The starting design was a 63-residue minibinder against cytidylate kinase from Halobacteria, an enzyme that phosphorylates cytidine monophosphate. All structures and binding outcomes described here came from computation, and none was measured.

Target sequence, which may be one domain of the protein: MATPPLITLSGPPAAGTTTCSELLSMAFGYEVVNGGDIFRDLAAERNLSVAEFTAVAESDPDIDRELDRRLEAAIDAHLTGEREPTGEGLVVESRLSGWHADGRATLSVWLDAPLEVRADRLEDRDETPAELRERERSDADRYREYYDIDIDDLSPYDLVINTGTLSADATFQAVKTAIDDVTGVEHTYREL

Starting binder sequence: MEYVIIDGVKIPKEDFDQLKAAGMNEADLKQLVDFLRKHPDMPEEYKQLALDSFAERIRKRNQ

A model of the two together, with the target as the first chain:
């Protein structure tokens, strides 16, 4: 009751988590925290452009761990009240956020989609399906090695949605409905 | 299509007028501009969904 809602939103690359998190921000007034924002913050702290920091990150494996630490710290600070969100609640969009929340989030959501669907969504980023699969395997190995997390184990999530099947609107409406239910807040759409 | 330009961001006039009618304040406008600036490549159907949801939140707040 005293703590504003915390939503974790996770999924493999190009599963739709960024679009969904931004729709939730617009619909609920939630602040969004994601790995890209923290990466940009880290680059700025070092007085580097994002491009320069990307090159540094490729040669320094501790940067991925720092990103994970900062995302976990944002979750912990929200839950303890050490940090107030700039809005009505917080969405943490990251691959590991559901695991870091460890059952403490208001709602933990996994968005998924078939590899080929996700590769098509990433076509402008010059990554083949094979390269995507290898990157995902490498990430899964790291999560197990560093954190003893099986990223393929979806048991932490309250809601799992296949965005290769459901439209972006349907995905968003399902998540919104779940948030309304668990917070006890209902929008009166019929009276608009 | 007609646009309103705010801080270098094009906003469809119909959506802008809807948001004004819903009671969009200065902070709301900042959020709208930041959203559109951050997502220039978001498909239009998703942008429209975001704008409709935003208007709904603003209308409910002002009830």
């Amino acid at each position: 009751m005293a703590t504003p809602p915390l939503i974790t939103l996770s999924g493999p690359p190009a599963a739709g988590t960024t679009t969904c998190s931004e729709l939730l921000s617009m619909a609920f007034g939630y602040e969004v925290v994601n790995g890209g924002d923290i990466f940009r913050d880290l680059a700025a702290e070092r007085n580097l452009s994002v491009a320069e920091f990307t090159a540094v990150a490729e040669s320094d494996p501790d940067i991925d761990r720092e990103l994970d630490r900062r995302l976990e710290a944002a979750i912990d600070a929200h839950l303890t009240g050490e940090r107030e969100p700039t809005g009505e609640g917080l969405v943490v969009e990251s691959r590991l956020s559901g695991w870091h929340a460890d059952g403490r989030a208001t709602l933990s959501v996994w968005l998924d989609a078939p590899l080929e669907v996700r590769a098509d969504r990433l076509e402008d980023r010059d990554e083949t399906p094979a390269e995507l699969r290898e990157r995902e395997r490498s990430d899964a190995d790291r999560y197990r090695e560093y954190y003893d997390i099986d990223i393929d184990d979806l048991s932490p999530y309250d809601l799992v949605i296949n965005t290769g099947t459901l439209s972006a609107d349907a995905t968003f409406q399902a998540v919104k409905t779940a948030i309304d239910d668990v917070t006890g807040v209902e929008h009166t759409y019929r009276e608009l | 299509m007609e646009y309103v330009i705010i801080d270098g961001v094009k906003i469809p006039k119909e959506d802008f007028d809807q948001l004004k009618a819903a009671g969009m304040n200065e902070a709301d406008l900042k959020q709208l501009v930041d959203f559109l600036r951050k997502h220039p490549d978001m498909p239009e159907e998703y942008k429209q969904l975001a704008l409709d949801s935003f208007a709904e939140r603003i209308r409910k707040r002002n009830q």

The binder laid its second and third helices against a largely helical patch of the target. From helix 2, Q31 hydrogen-bonded to the target's S25, both Q31 and F35 rested on M26, and K38 formed a salt bridge with E22 while lying near the like-charged R40. The binder's H39, in the following loop, also leaned on E22.

Along helix 3, Y46 lay against the target's T19 and A168, and L49 against L23, D169 and F172. The binder's A50 and F54 met M26, and its S53 met A27 and F172. Near the end of that helix, R57 hydrogen-bonded to the backbone of the target's M26 and stretched across A27, F28 and G29.

## Mutant 1: F35L

With F35L, the binder's predicted affinity fell far below that of the starting design. The phenylalanine in helix 2 had pressed against the target's M26, whereas the leucine mutant could not be placed on the target with confidence. Aromatic rings pair well with the polarizable sulfur of methionine, and leucine, though still hydrophobic, probably offered too little reach or surface. The mutation was dropped.

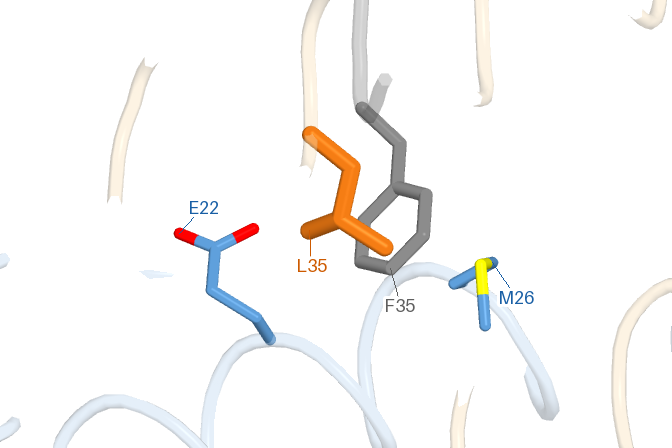
F35L near the target's E22 and M26, with the old side chain in gray, the new one in orange and the target's residues in blue. Here and below, any dashes link polar atoms that lie close in one sampled model; the text counts only contacts that most of the models share.

## Mutant 2: F54K

Carrying F54K, the binder was predicted to attach much less firmly. F54 had covered the target's M26 from helix 3, and with lysine there no reliable bound arrangement emerged. A charged group is costly to shield from water, and a methionine offers it nothing in return, which may explain the loss. The starting design remained the best so far.

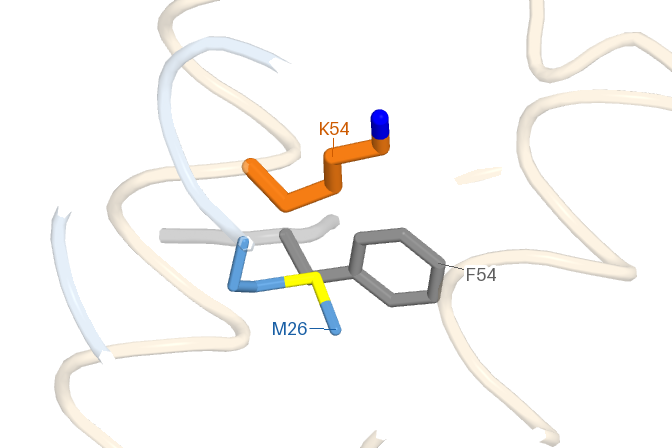
F54K beside the target's M26.

## Mutant 3: L49F

The modelled grip of the L49F mutant loosened sharply. The binder's leucine had nestled among the target's L23, D169 and F172, but the mutant's placement was too uncertain to give new contacts. Since phenylalanine is also hydrophobic, the likelier problem was shape, with a larger, rigid ring fitting poorly between the target's helices. Leucine stayed.

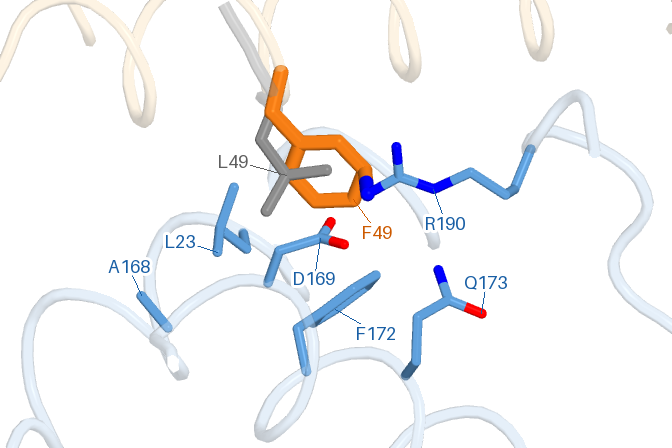
L49F among target residues including L23, D169 and F172.

## Mutant 4: Y46D

Y46D yielded a binder predicted to grip more firmly than the starting design. Tyrosine at this helix 3 position had touched the target's T19 and A168, while aspartate touched only T19. Elsewhere, the binder's L49 lost its contact with F172, and A50 its contact with M26.

These losses did not explain the gain. A small polar residue may simply have suited this edge of the site better than a bulky ring, although no new hydrogen bond or salt bridge appeared. Y46D was carried forward in the best design so far.

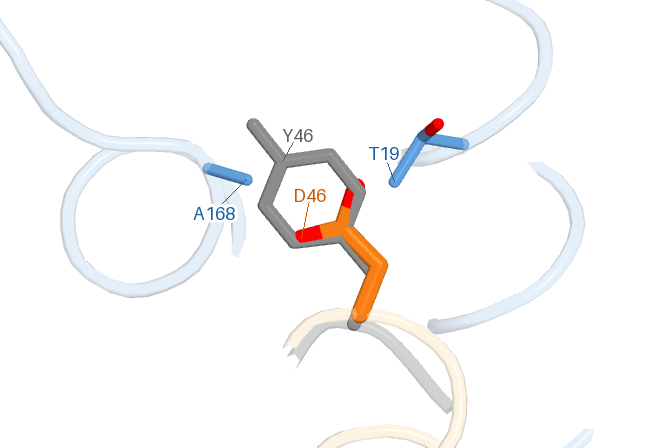
Y46D beside the target's T19 and A168.

## Mutant 5: L49R

The L49R mutant showed a large loss of predicted affinity relative to the Y46D design. The binder's leucine had rested on the target's D169, and arginine kept that contact while adding a salt bridge to it. The attractive charge pair was not enough. As with phenylalanine, the longer side chain may have been hard to accommodate, and it also brought a charge close to the nonpolar L23. The mutation was not kept.

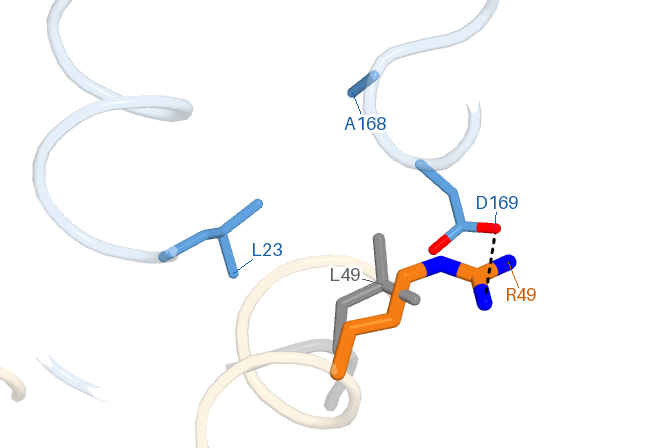
L49R with the target's L23, A168 and D169.

## Mutant 6: R57Q

Swapping in R57Q left a far weaker predicted binder. The arginine had donated a hydrogen bond to the backbone of the target's M26 and lain along A27, F28 and G29. With glutamine, the binder had no dependable position on the target.

Backbone carbonyls near the end of a helix, as here, are good partners for a positive side chain. Glutamine can donate hydrogen bonds too, but it is shorter and neutral, so it probably replaced neither the arginine's reach nor its charge. R57 was retained.

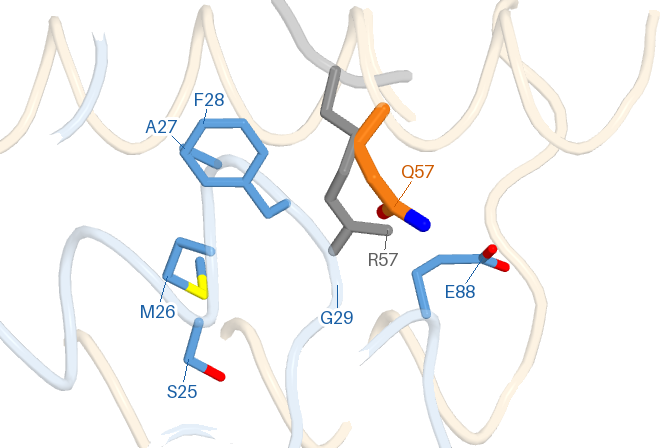
R57Q near the target's M26, A27, F28 and G29.

## Mutant 7: A50G

With A50G added to the Y46D design, predicted affinity rose. The binder's alanine had by then only grazed the target's L23 and M26, and glycine did the same, so the contacts offered no explanation. Glycine usually destabilizes a helix, but removing the methyl group may have let helix 3 settle more comfortably on the target. The best design so far became Y46D+A50G.

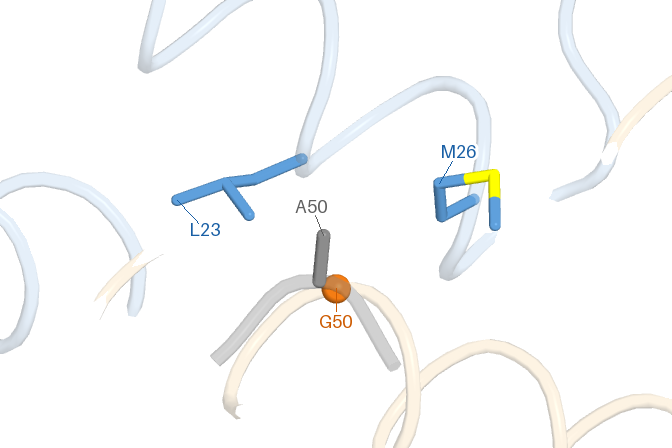
A50G facing the target's L23 and M26.

## Mutant 8: D46V

Carrying D46V, the binder was expected to attach less firmly than Y46D+A50G. Aspartate had touched the target's T19, whereas valine lay against L23. The binder's L49 regained F172, but its M42 lost a contact with T19 that was present in the best design so far.

Extra hydrophobic contact thus brought no benefit. Aspartate had now outperformed both tyrosine and valine, suggesting a preference for a small polar group, perhaps because it sits well near the beginning of a helix. D46 stayed.

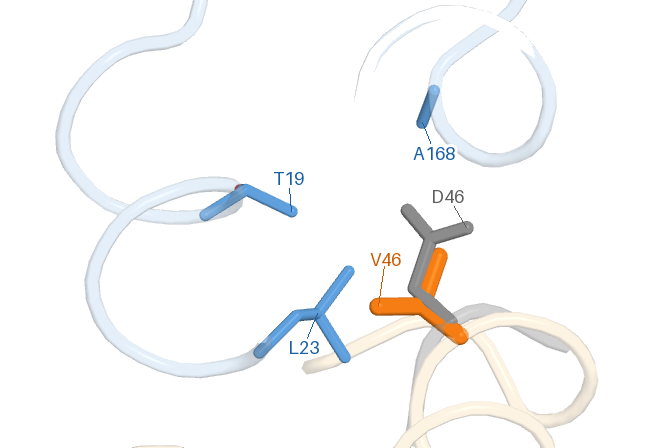
D46V with the target's T19, L23 and A168.

## Mutant 9: L49W

The predicted grip of the L49W mutant slackened greatly. Leucine had fitted against the target's L23 and D169, and with tryptophan no trustworthy complex was obtained. Phenylalanine, arginine and tryptophan differ in chemistry, but all are larger than leucine and all fared badly, which pointed to limited room at this binder position. Y46D+A50G remained the best design so far.

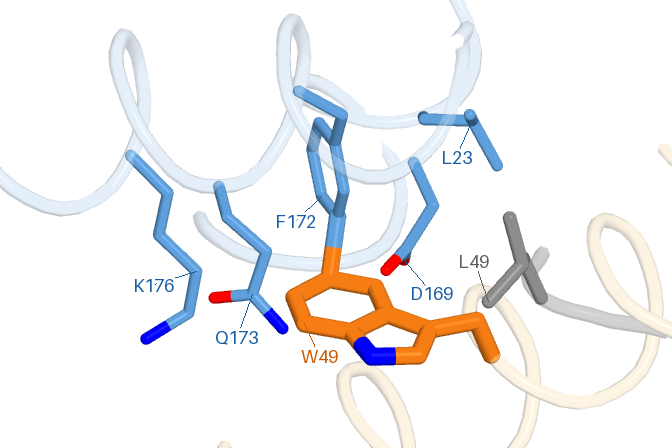
L49W among target residues including L23, D169 and F172.

## Mutant 10: K38Y

K38Y gave a binder expected to hold the target less firmly than the best design so far. The helix 2 lysine had formed a salt bridge with the target's E22, despite the nearby positive charge of R40. Tyrosine made no lasting contact with the target, and although the binder's L49 picked up F172 again, that did not compensate. The salt bridge was apparently worth more than any relief from repulsion by R40, and lysine was kept.

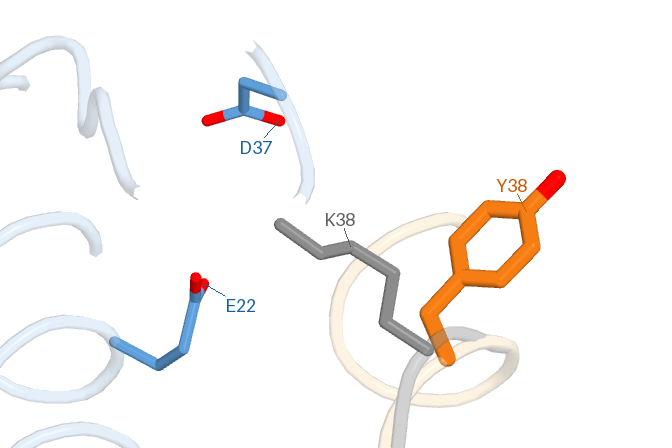
K38Y near the target's E22 and D37.

## Mutant 11: S53L

The S53L mutant gained predicted affinity over Y46D+A50G. Serine in helix 3 had touched the target's A27 and F172, and leucine kept both while also reaching L23. These residues form a nonpolar patch, which a leucine would be expected to fill better than a small hydroxyl-bearing side chain.

The gain came even though the binder's M42 lost T19 and its D41 came near the target's D124, a like charge. The best design so far became Y46D+A50G+S53L.

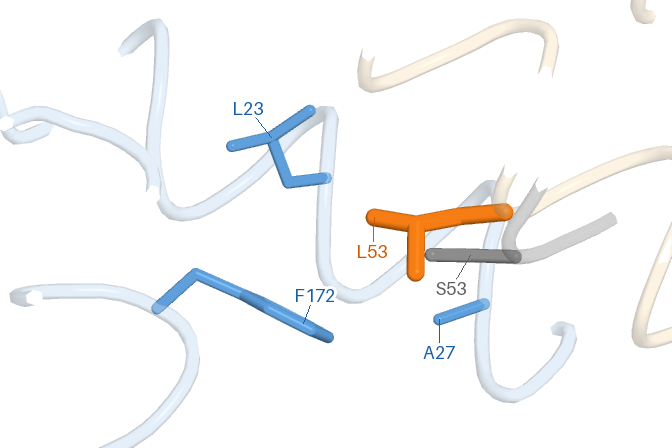
S53L against the target's L23, A27 and F172.

## Mutant 12: K38N

Swapping K38N into that design produced a weaker predicted binder. The binder's lysine by then formed salt bridges with both E22 and D37 of the target, still with R40 close by. Asparagine, short and neutral, held no steady contact. Together with the tyrosine result, this suggested that polarity alone was insufficient and that the position needed a positive charge able to reach the acidic residues. The mutation was discarded.

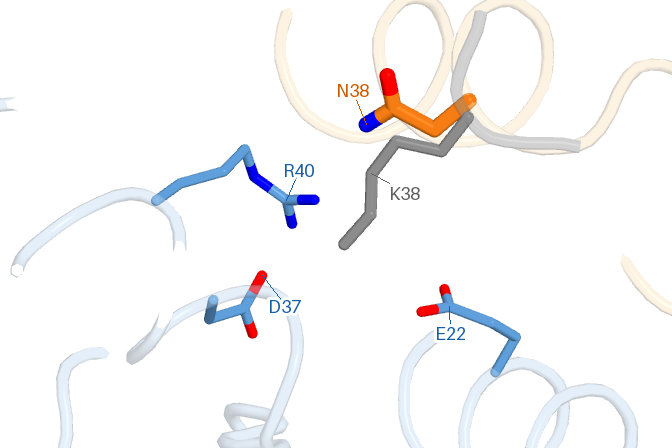
K38N near the target's E22, D37 and R40.

## Mutant 13: F54L

With F54L, predicted affinity held about steady. Leucine rested on the target's M26 as phenylalanine had. Set beside the large loss with lysine, this implied that binder position 54 needed a hydrophobic side chain but not necessarily a ring, unlike position 35, where the same mutation had been very costly. With no clear gain, F54 stayed.

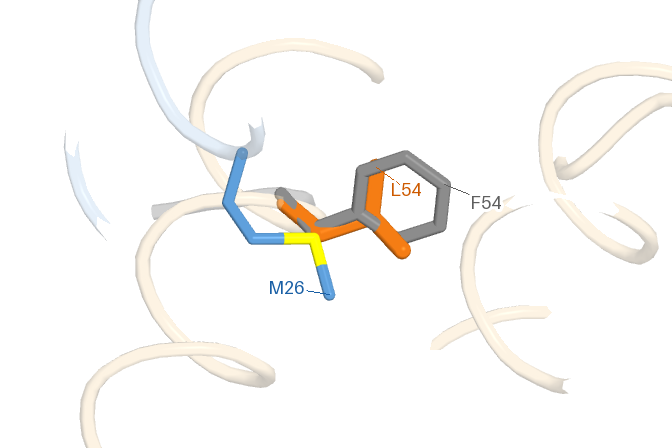
F54L beside the target's M26.

## Mutant 14: I6V

Carrying I6V, the binder was predicted to attach about as firmly as the best design so far. Position 6 lay in the binder's first strand, and neither isoleucine nor valine had sustained contact with the target. Both are branched residues that suit strands, so trimming one carbon probably changed little. The mutation was not adopted.

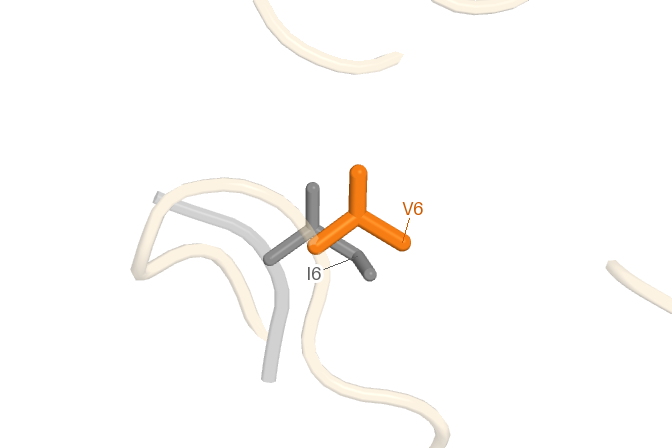
I6V, with no target residue close enough to be drawn.

## Mutant 15: I11V

The computed grip of the I11V mutant neither tightened nor loosened appreciably. This position, in the binder's second strand, also stayed clear of the interface before and after the mutation. The fold presumably absorbed the small change without disturbing the binding helices, and I11 was left in place.

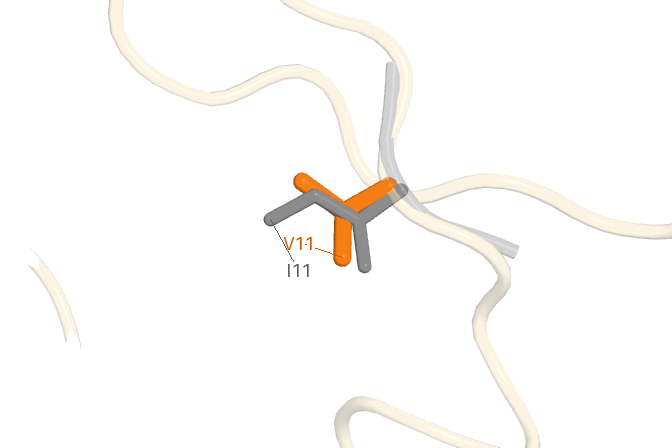
I11V, with no target residue near enough to appear.

## Mutant 16: Q31Y

Q31Y yielded a binder predicted to grip about as firmly as the best design so far. The helix 2 glutamine had hydrogen-bonded to both the side chain and the backbone of the target's S25, and had touched M26. Tyrosine lost the backbone bond but kept the other interactions. Either that bond mattered little or the ring's packing made up for it. Glutamine was retained.

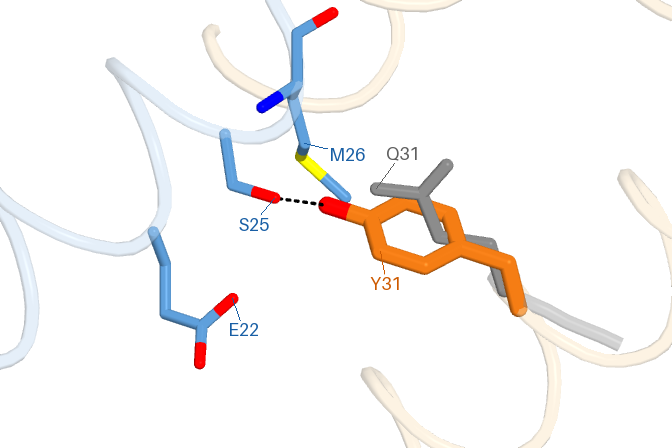
Q31Y with the target's E22, S25 and M26.

## The best design and what the target favored

The best design overall was Y46D+A50G+S53L. Its predicted binding was far better than that of the starting design, and its interface was modelled with confidence.

Final binder sequence: MEYVIIDGVKIPKEDFDQLKAAGMNEADLKQLVDFLRKHPDMPEEDKQLGLDLFAERIRKRNQ

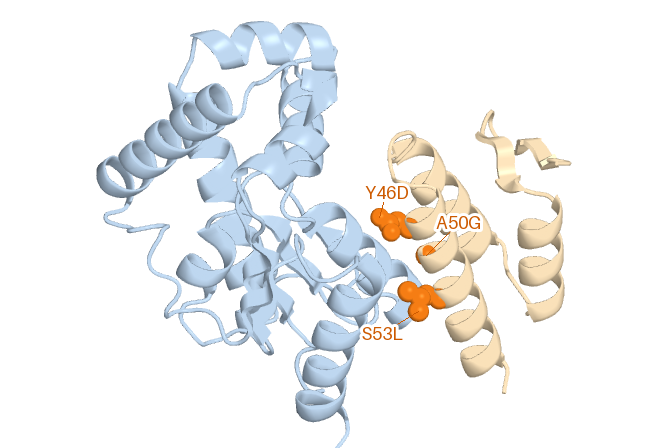
The whole final complex, with the target in pale blue, the binder in pale orange and the side chains that differ from the start as orange spheres.

The predictions favored close nonpolar coverage of the target's L23, M26, A27 and F172. Over M26, that meant phenylalanine at binder position 35 and either phenylalanine or leucine at 54. Along helix 3, leucine was preferred at both 49 and 53, with glycine at 50 between them.

Around this core, the predictions favored the binder's R57 for the backbone of the target's M26, K38 for the acidic E22 and D37, and a small polar aspartate at 46 beside T19. Binder position 31 accepted either glutamine or tyrosine as a partner for the target's S25. The binder's H39 hydrogen-bonded to E22 in the final design, but its importance was never tested. Conservative mutations at binder positions 6 and 11 made little difference.

The predictions argued against enlarging L49, even to gain a salt bridge, and against shrinking F35 to leucine, putting lysine at 54, returning to a more hydrophobic residue at 46, or giving up the long, positive side chains at 38 and 57.